Minibinder designs against an Acidobacteriota HEPN domain-containing protein

The target was a HEPN domain-containing protein from unclassified Acidobacteriota, possibly just one domain of it.

Target sequence: MSPKLEIAKRRIQRAHDTLKEGDLLIAARHWRGALNRVYYAAFYAARALLATQDLDAGRHSGVIALFQQHFVKTGIVPANVAKALPYAFEARQTSDYADVAEPGEEEVNALQMSVRAFVAACARFVEQQIVEEK

Starting binder sequence: MSEVDEVEEVVDQYGFAVLQFGDRYLLVFFRERESDGSPRYSLSAYKDDERILRIEFSRDDLREVIRVSIEVFRRLARQ

This is the structural model for those sequences.
Amino acid sequence: MSPKLEIAKRRIQRAHDTLKEGDLLIAARHWRGALNRVYYAAFYAARALLATQDLDAGRHSGVIALFQQHFVKTGIVPANVAKALPYAFEARQTSDYADVAEPGEEEVNALQMSVRAFVAACARFVEQQIVEEK
Amino acid sequence: MSEVDEVEEVVDQYGFAVLQFGDRYLLVFFRERESDGSPRYSLSAYKDDERILRIEFSRDDLREVIRVSIEVFRRLARQ
Repeated sequence: MSPKLEIAKRRIQRAHDTLKEGDLLIAARHWRGALNRVYYAAFYAARALLATQDLDAGRHSGVIALFQQHFVKTGIVPANVAKALPYAFEARQTSDYADVAEPGEEEVNALQMSVRAFVAACARFVEQQIVEEK
Repeated sequence: MSEVDEVEEVVDQYGFAVLQFGDRYLLVFFRERESDGSPRYSLSAYKDDERILRIEFSRDDLREVIRVSIEVFRRLARQ
């Protein structure tokens, strides 16, 4: 397996582990922390796909822009699933700056569900690339 | 097709559009629906991954918000 696919596979595993951390924080009703973990799960999954194309960026905004260009605009990840990434980024921003009410259970659970679908779609793409390499 | 037309089409087709200006600025447009089914839009702008602007607007303002935001943030990114 090529080095870029090994990196991508590791980033997908990190995304799954980060979702589990989010689950624990949701169960403990720590909504701000849960949003943080949910966003980073999406972020690591996006970086996994970027790795399959030897792409990276130094800023979160760069990761989001490259993902849009290479995986959403191309149709590789359906737009309704891909929307989870910028939505999670926005939700984390609002939570971190505390000039808006803390997120509630319903918002956090909905975003977690959307990010699960996003991570799953990214994982399937990485597995497909591994199979096609063989 | 103009840059404004392309962004409008993406927002209306996909429900969101992402634009980057230099390495510091990101714009995200979202399309939502009101309870009556009419579309509502938002723009969030980020500098160095921090949100610096969020506005909500109607379909009637969509093209103008796209045009002005591109002009402003392209200029900011050159400084």

All structures and binding outcomes here were predicted by computation, and none was measured in an assay.

1. F16Y/R51L left predicted affinity about the same. The binder's Tyr16 kept most of the old ring's contacts and added a backbone hydrogen bond to target Gln68, but left Ala79. Leu51 gave up the arginine's salt bridge to target Glu90 and hydrogen bond to Thr94. Gains and losses may have cancelled, and the starting binder remained the parent sequence.

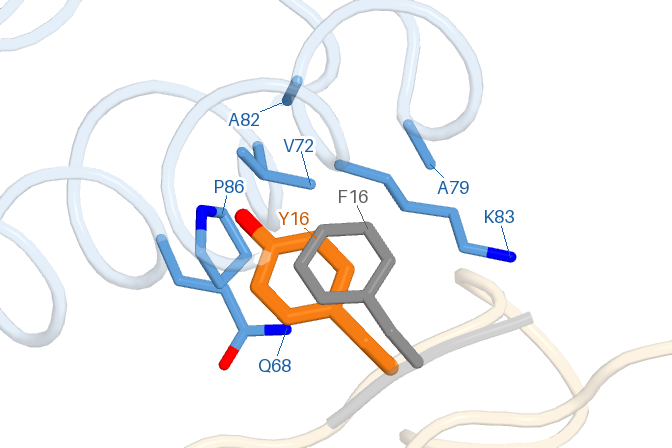
F16Y near target Gln68, Ala79 and Pro86, with the old side chain gray, the new one orange and target residues blue. Only one of the repeated predictions is pictured each time, with dashes for its possible hydrogen bonds; the description keeps to bonds found in a majority of the models.

2. F30Y gave a predicted loss. In the binder's second strand, Phe30 had rested against target Lys83, Pro86 and Tyr87. The tyrosine hydrogen-bonded to the Pro86 backbone but stayed packed only against Tyr87, which suggests that accommodating a hydroxyl cost more than it returned.

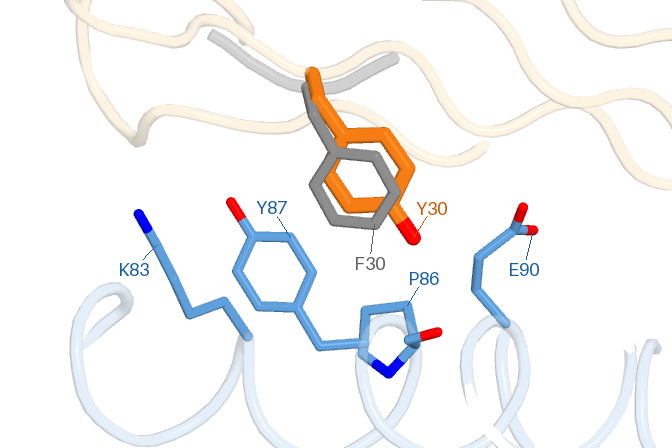
F30Y with target Lys83, Pro86, Tyr87 and Glu90.

3. R54Y was expected to reduce affinity sharply. Arg54, in the binder's fourth strand, had formed a salt bridge with target Glu90, which the neutral tyrosine hardly reached. The pose shifted and the first strand lost contacts with target Ala65, Gln68 and Ala79, so that charge pair probably helped position the whole sheet.

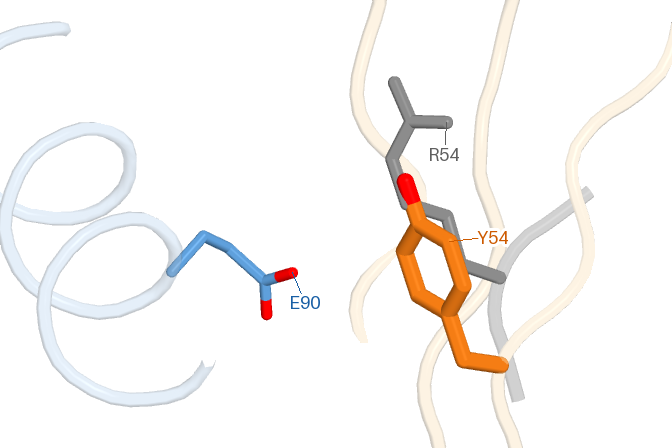
R54Y beside target Glu90.

4. F16T/S44Q produced a large predicted loss. The binder's Phe16 had spanned target Gln68, Ala79, Ala82, Lys83 and Pro86, a patch the small threonine only grazed. Gln44 lay against target Glu90 without the hydrogen bond that serine had made. Removing the ring was a likely cause, although neither replacement was tested alone.

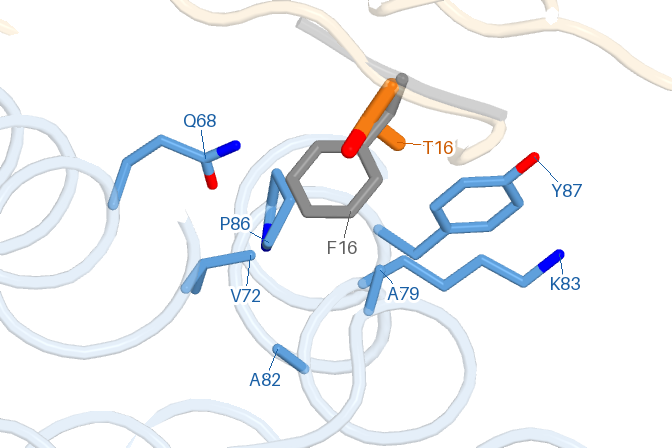
F16T with target residues including Gln68, Ala79, Lys83 and Pro86.

5. With D23E/D49E, affinity was expected to fall. Both replacements lengthened acidic residues in binder loops. Glu23 lost a backbone hydrogen bond to target Arg59. Glu49 still bonded to target Ser61 and Gln93, but lost the Arg59 contact and the bond to the His60 backbone. The shorter aspartates apparently fitted better, at one position or both.

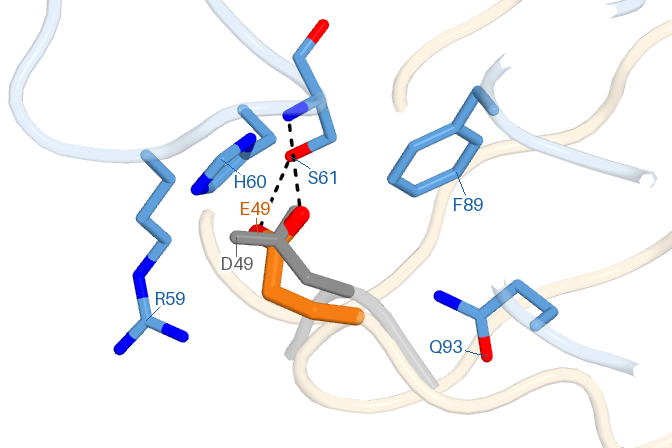
D49E among target Arg59, His60, Ser61, Phe89 and Gln93.

6. F30L/Y46W made no appreciable predicted difference. The binder's Leu30 left target Lys83 and Pro86 and lay against Tyr87 and Glu90. In the third strand, Trp46 preserved the tyrosine's contacts with target Phe89 and Gln93 and its hydrogen bond to Glu90. The pair seemed tolerated, but was not kept.

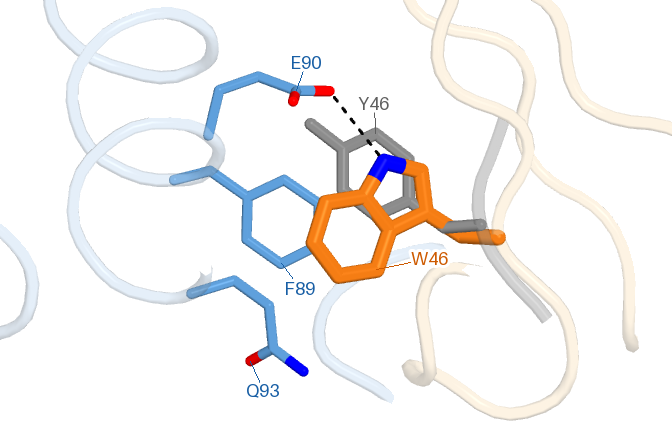
Y46W against target Phe89, Glu90 and Gln93.

7. E32K was essentially neutral in the prediction. The binder's Glu32 had hydrogen-bonded to target Tyr87, whereas lysine found no lasting partner. That bond presumably contributed little, as is common for exposed polar contacts that compete with water. The parent sequence stayed unchanged.

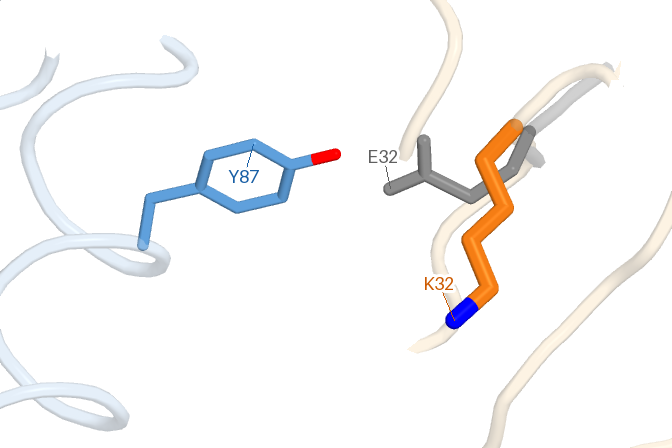
E32K near target Tyr87.

8. R51M brought a predicted gain and became the parent sequence. The binder's Met51 gave up the salt bridge to target Glu90 and the hydrogen bond to Thr94, but kept the backbone bond to Gln93 and settled against Gln93 and Thr94. A flexible nonpolar chain may suit that surface, especially with binder Arg54 already pairing with Glu90. Leucine in design 1 had not made this packing.

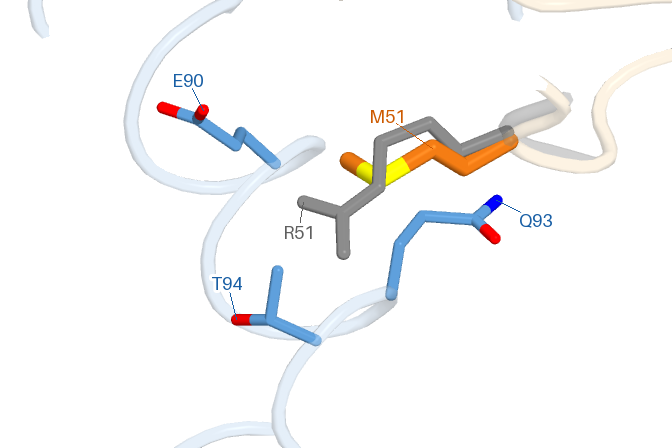
R51M with target Glu90, Gln93 and Thr94.

9. F30Y/Y46F led to a large predicted loss. The binder's Tyr30 hydrogen-bonded to target Glu90 but again left Lys83. Phe46 retained target Phe89 and Gln93 and also touched Glu90, while binder Met51 lost its backbone bond to Gln93. F30Y had already been unfavorable alone, but the contacts did not explain the size of this drop.

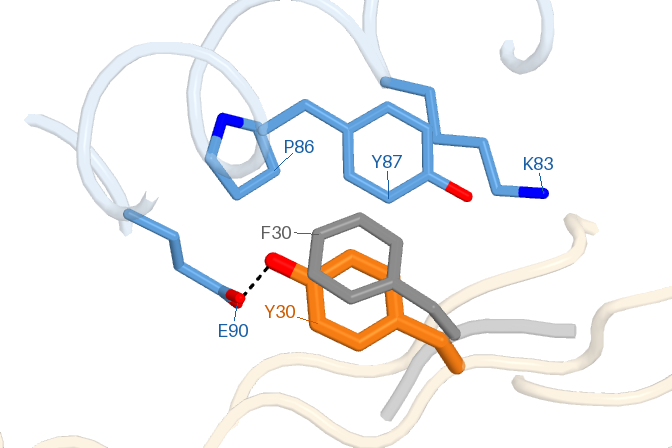
F30Y beside target Lys83, Pro86, Tyr87 and Glu90.

10. D48W was expected to reduce affinity. In a binder loop, Asp48 had formed a salt bridge with target Arg59. Tryptophan still lay against the arginine but could not complement its charge, which probably explained the loss. A new salt bridge from binder Glu32 to target Lys83 did not compensate.

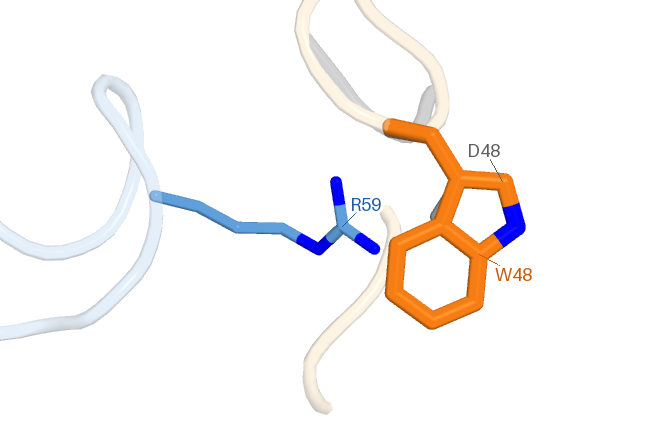
D48W next to target Arg59.

11. Y46I/D48S also came out as a predicted loss. The binder's Ile46 reached target Phe89 but no longer Gln93, and Ser48 lost the salt bridge and nearly all contact with target Arg59. The pose moved, taking binder Phe16 off target Ala79 and Ala82. Either the missing ring or the missing charge could have been responsible.

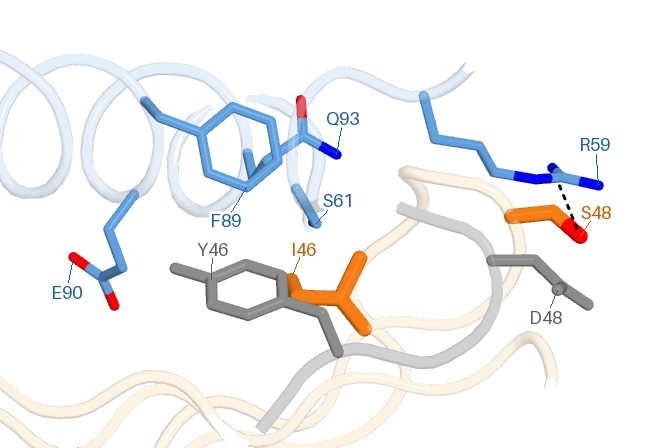
Y46I/D48S with target Arg59, Ser61, Phe89, Glu90 and Gln93.

12. For F16N/D48M, the predicted loss was large. The binder could not be placed reliably, so its new contacts could not be read. The design had removed both the ring covering the target patch around Pro86 and the acid paired with target Arg59, plausibly weakening both ends of the interface.

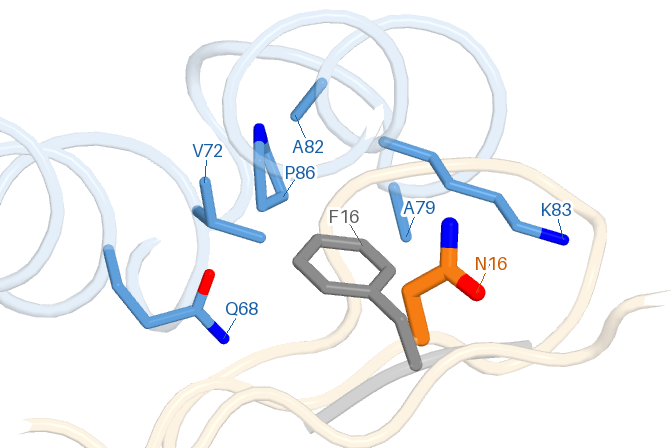
F16N overlaid on the parent sequence's pose, near target Gln68, Ala79, Lys83 and Pro86.

13. V10T/F16Y was expected to enhance affinity, and both replacements entered the parent sequence. The binder's Tyr16 retained the phenylalanine's packing and added a hydrogen bond to target Gln68. Position 10, in the binder's first helix, had no steady target contact before or after. The new bond was the visible candidate, but F16Y had brought no net gain alongside R51L, and an indirect contribution from Thr10 remained possible.

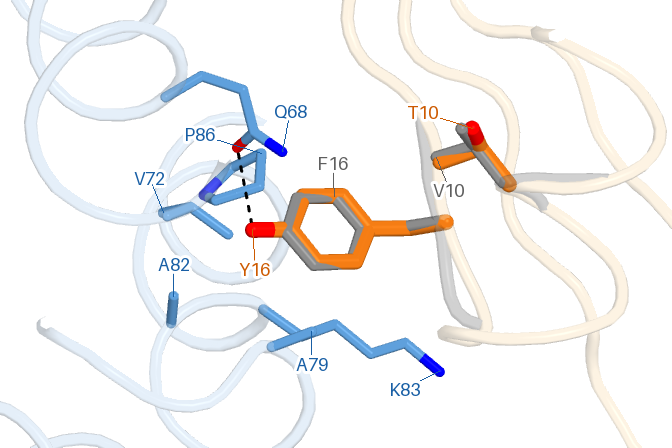
V10T/F16Y with target residues including Gln68, Ala79, Lys83 and Pro86.

14. Y14D/Y25F gave a predicted gain and was carried forward. The binder's Asp14 touched target Ala79, as tyrosine had. Position 25, previously without a steady contact, now placed phenylalanine against target Ser61, Ile64 and Phe89. Binder Leu26 and Val28 lost contacts, while Leu27 met target Pro86 and Phe29 met Pro86 and Tyr87. This suggested that the second strand had shifted register and improved the hydrophobic fit, though neither replacement could be credited separately.

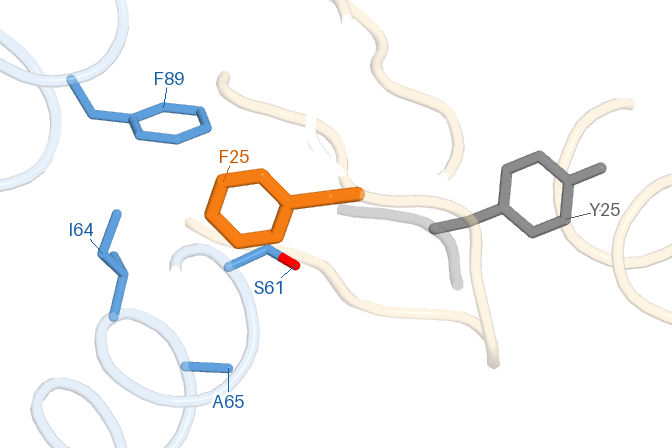
Y25F against target Ser61, Ile64, Ala65 and Phe89.

15. L27F resulted in a predicted loss. The binder's Leu27 had sat on target Pro86, whereas the larger ring moved to Ile64 and Phe89. Binder Val18 and Phe25 both lost contact with Ile64, so the phenylalanine probably crowded neighbors that already filled this space.

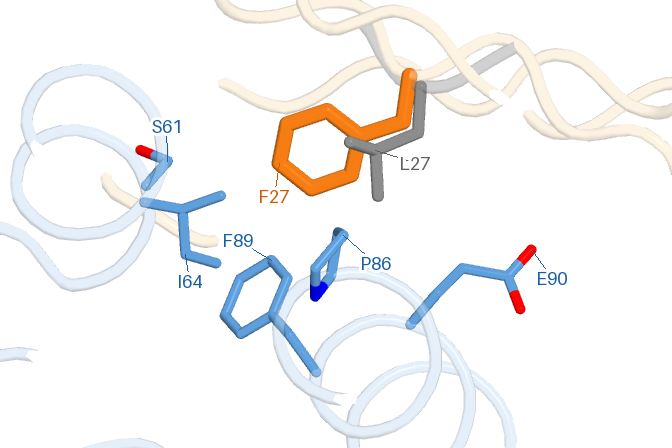
L27F among target Ser61, Ile64, Pro86, Phe89 and Glu90.

16. Y16F/Q20E was expected to weaken binding. The binder's Phe16 had only a backbone hydrogen bond to target Gln68 and lost Ala79. Glu20, also in the first strand, left target Ala65 to bond with Ser61 and the Gly62 backbone, and binder Phe25 came off target Ile64. The new polar contacts apparently did not repay the lost packing and side-chain bond.

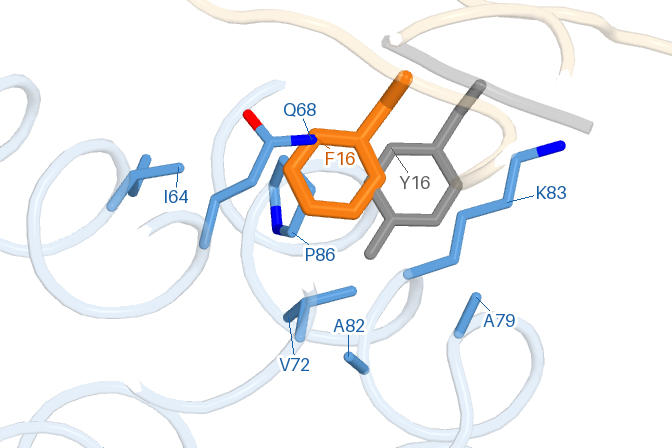
Y16F with target residues including Ile64, Gln68, Ala79 and Pro86.

17. A large predicted loss followed Y16W/S44D. The binder's Trp16 reached target Val72 and Ala82, but lost Ala79 and the side-chain bond to Gln68. Asp44 put a negative charge near target Glu90, which serine had only brushed. Repulsion was a plausible cause, although the bulkier ring may have contributed.

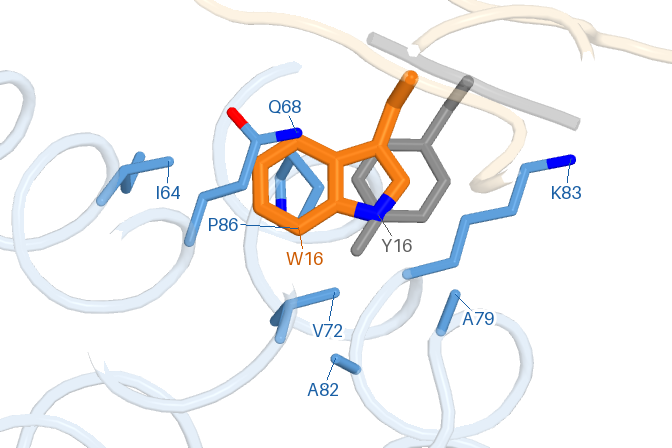
Y16W near target Gln68, Val72, Ala82, Lys83 and Pro86.

18. D23G/F29D was expected to reduce affinity greatly. The binder's Gly23 lost only a marginal contact with target Arg59. Phe29, however, had covered target Pro86, Tyr87 and Glu90. Aspartate hydrogen-bonded to Tyr87 but abandoned Pro86 and brought like charge close to Glu90. This was the likelier cause, though glycine might also have loosened its loop.

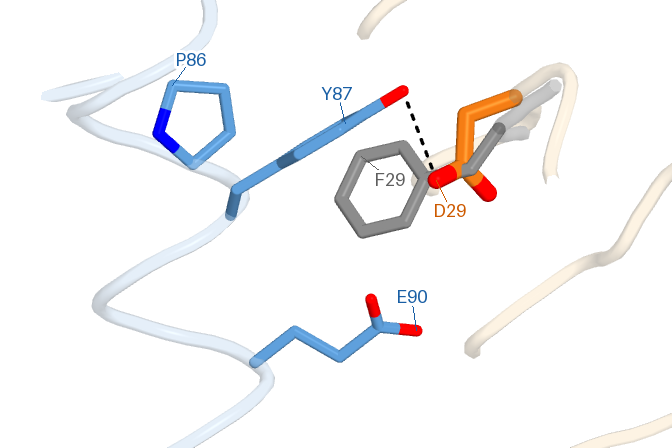
F29D with target Pro86, Tyr87 and Glu90.

The best design overall was design 14, carrying V10T/Y14D/F16Y/Y25F/R51M. It showed a large predicted gain over the starting binder, with a confidently modelled interface.

Final binder sequence: MSEVDEVEETVDQDGYAVLQFGDRFLLVFFRERESDGSPRYSLSAYKDDEMILRIEFSRDDLREVIRVSIEVFRRLARQ

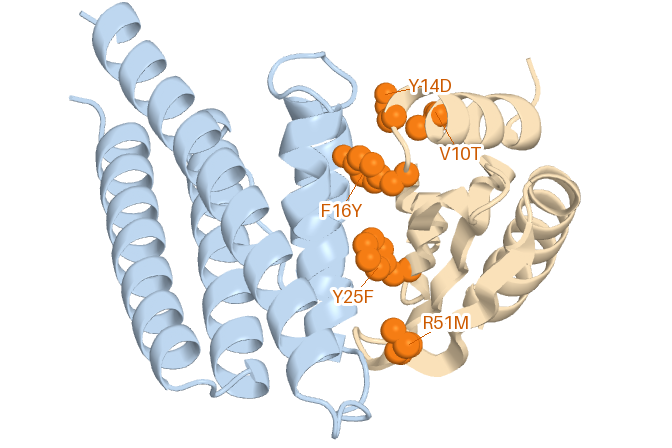
The final complex, with the target pale blue, the binder pale orange and side chains that differ from the start shown as orange spheres.

The predictions favored a binder sheet with well-fitted nonpolar side chains across the target's helices. Binder position 16 wanted an aromatic ring near target Gln68 and Pro86, with tyrosine in the best design. Binder Val18 and Phe25 covered target Ile64, Leu27 and Phe29 covered Pro86, and Tyr46 lay on Phe89 and Gln93. Methionine was preferred to arginine at binder position 51, beside target Gln93.

Around that core, the favored polar anchors were binder Asp48 for target Arg59, binder Asp49 for target His60 and Ser61, and binder Arg54 for target Glu90, which also paired with binder Arg31 in the final model. The predictions argued against removing these anchors, putting small polar residues at binder position 16, enlarging Leu27 to phenylalanine, using tyrosine at 30 in the original strand arrangement, or placing acids at 29 or 44 near target Glu90. Several of these preferences came only from paired replacements and were correspondingly less certain.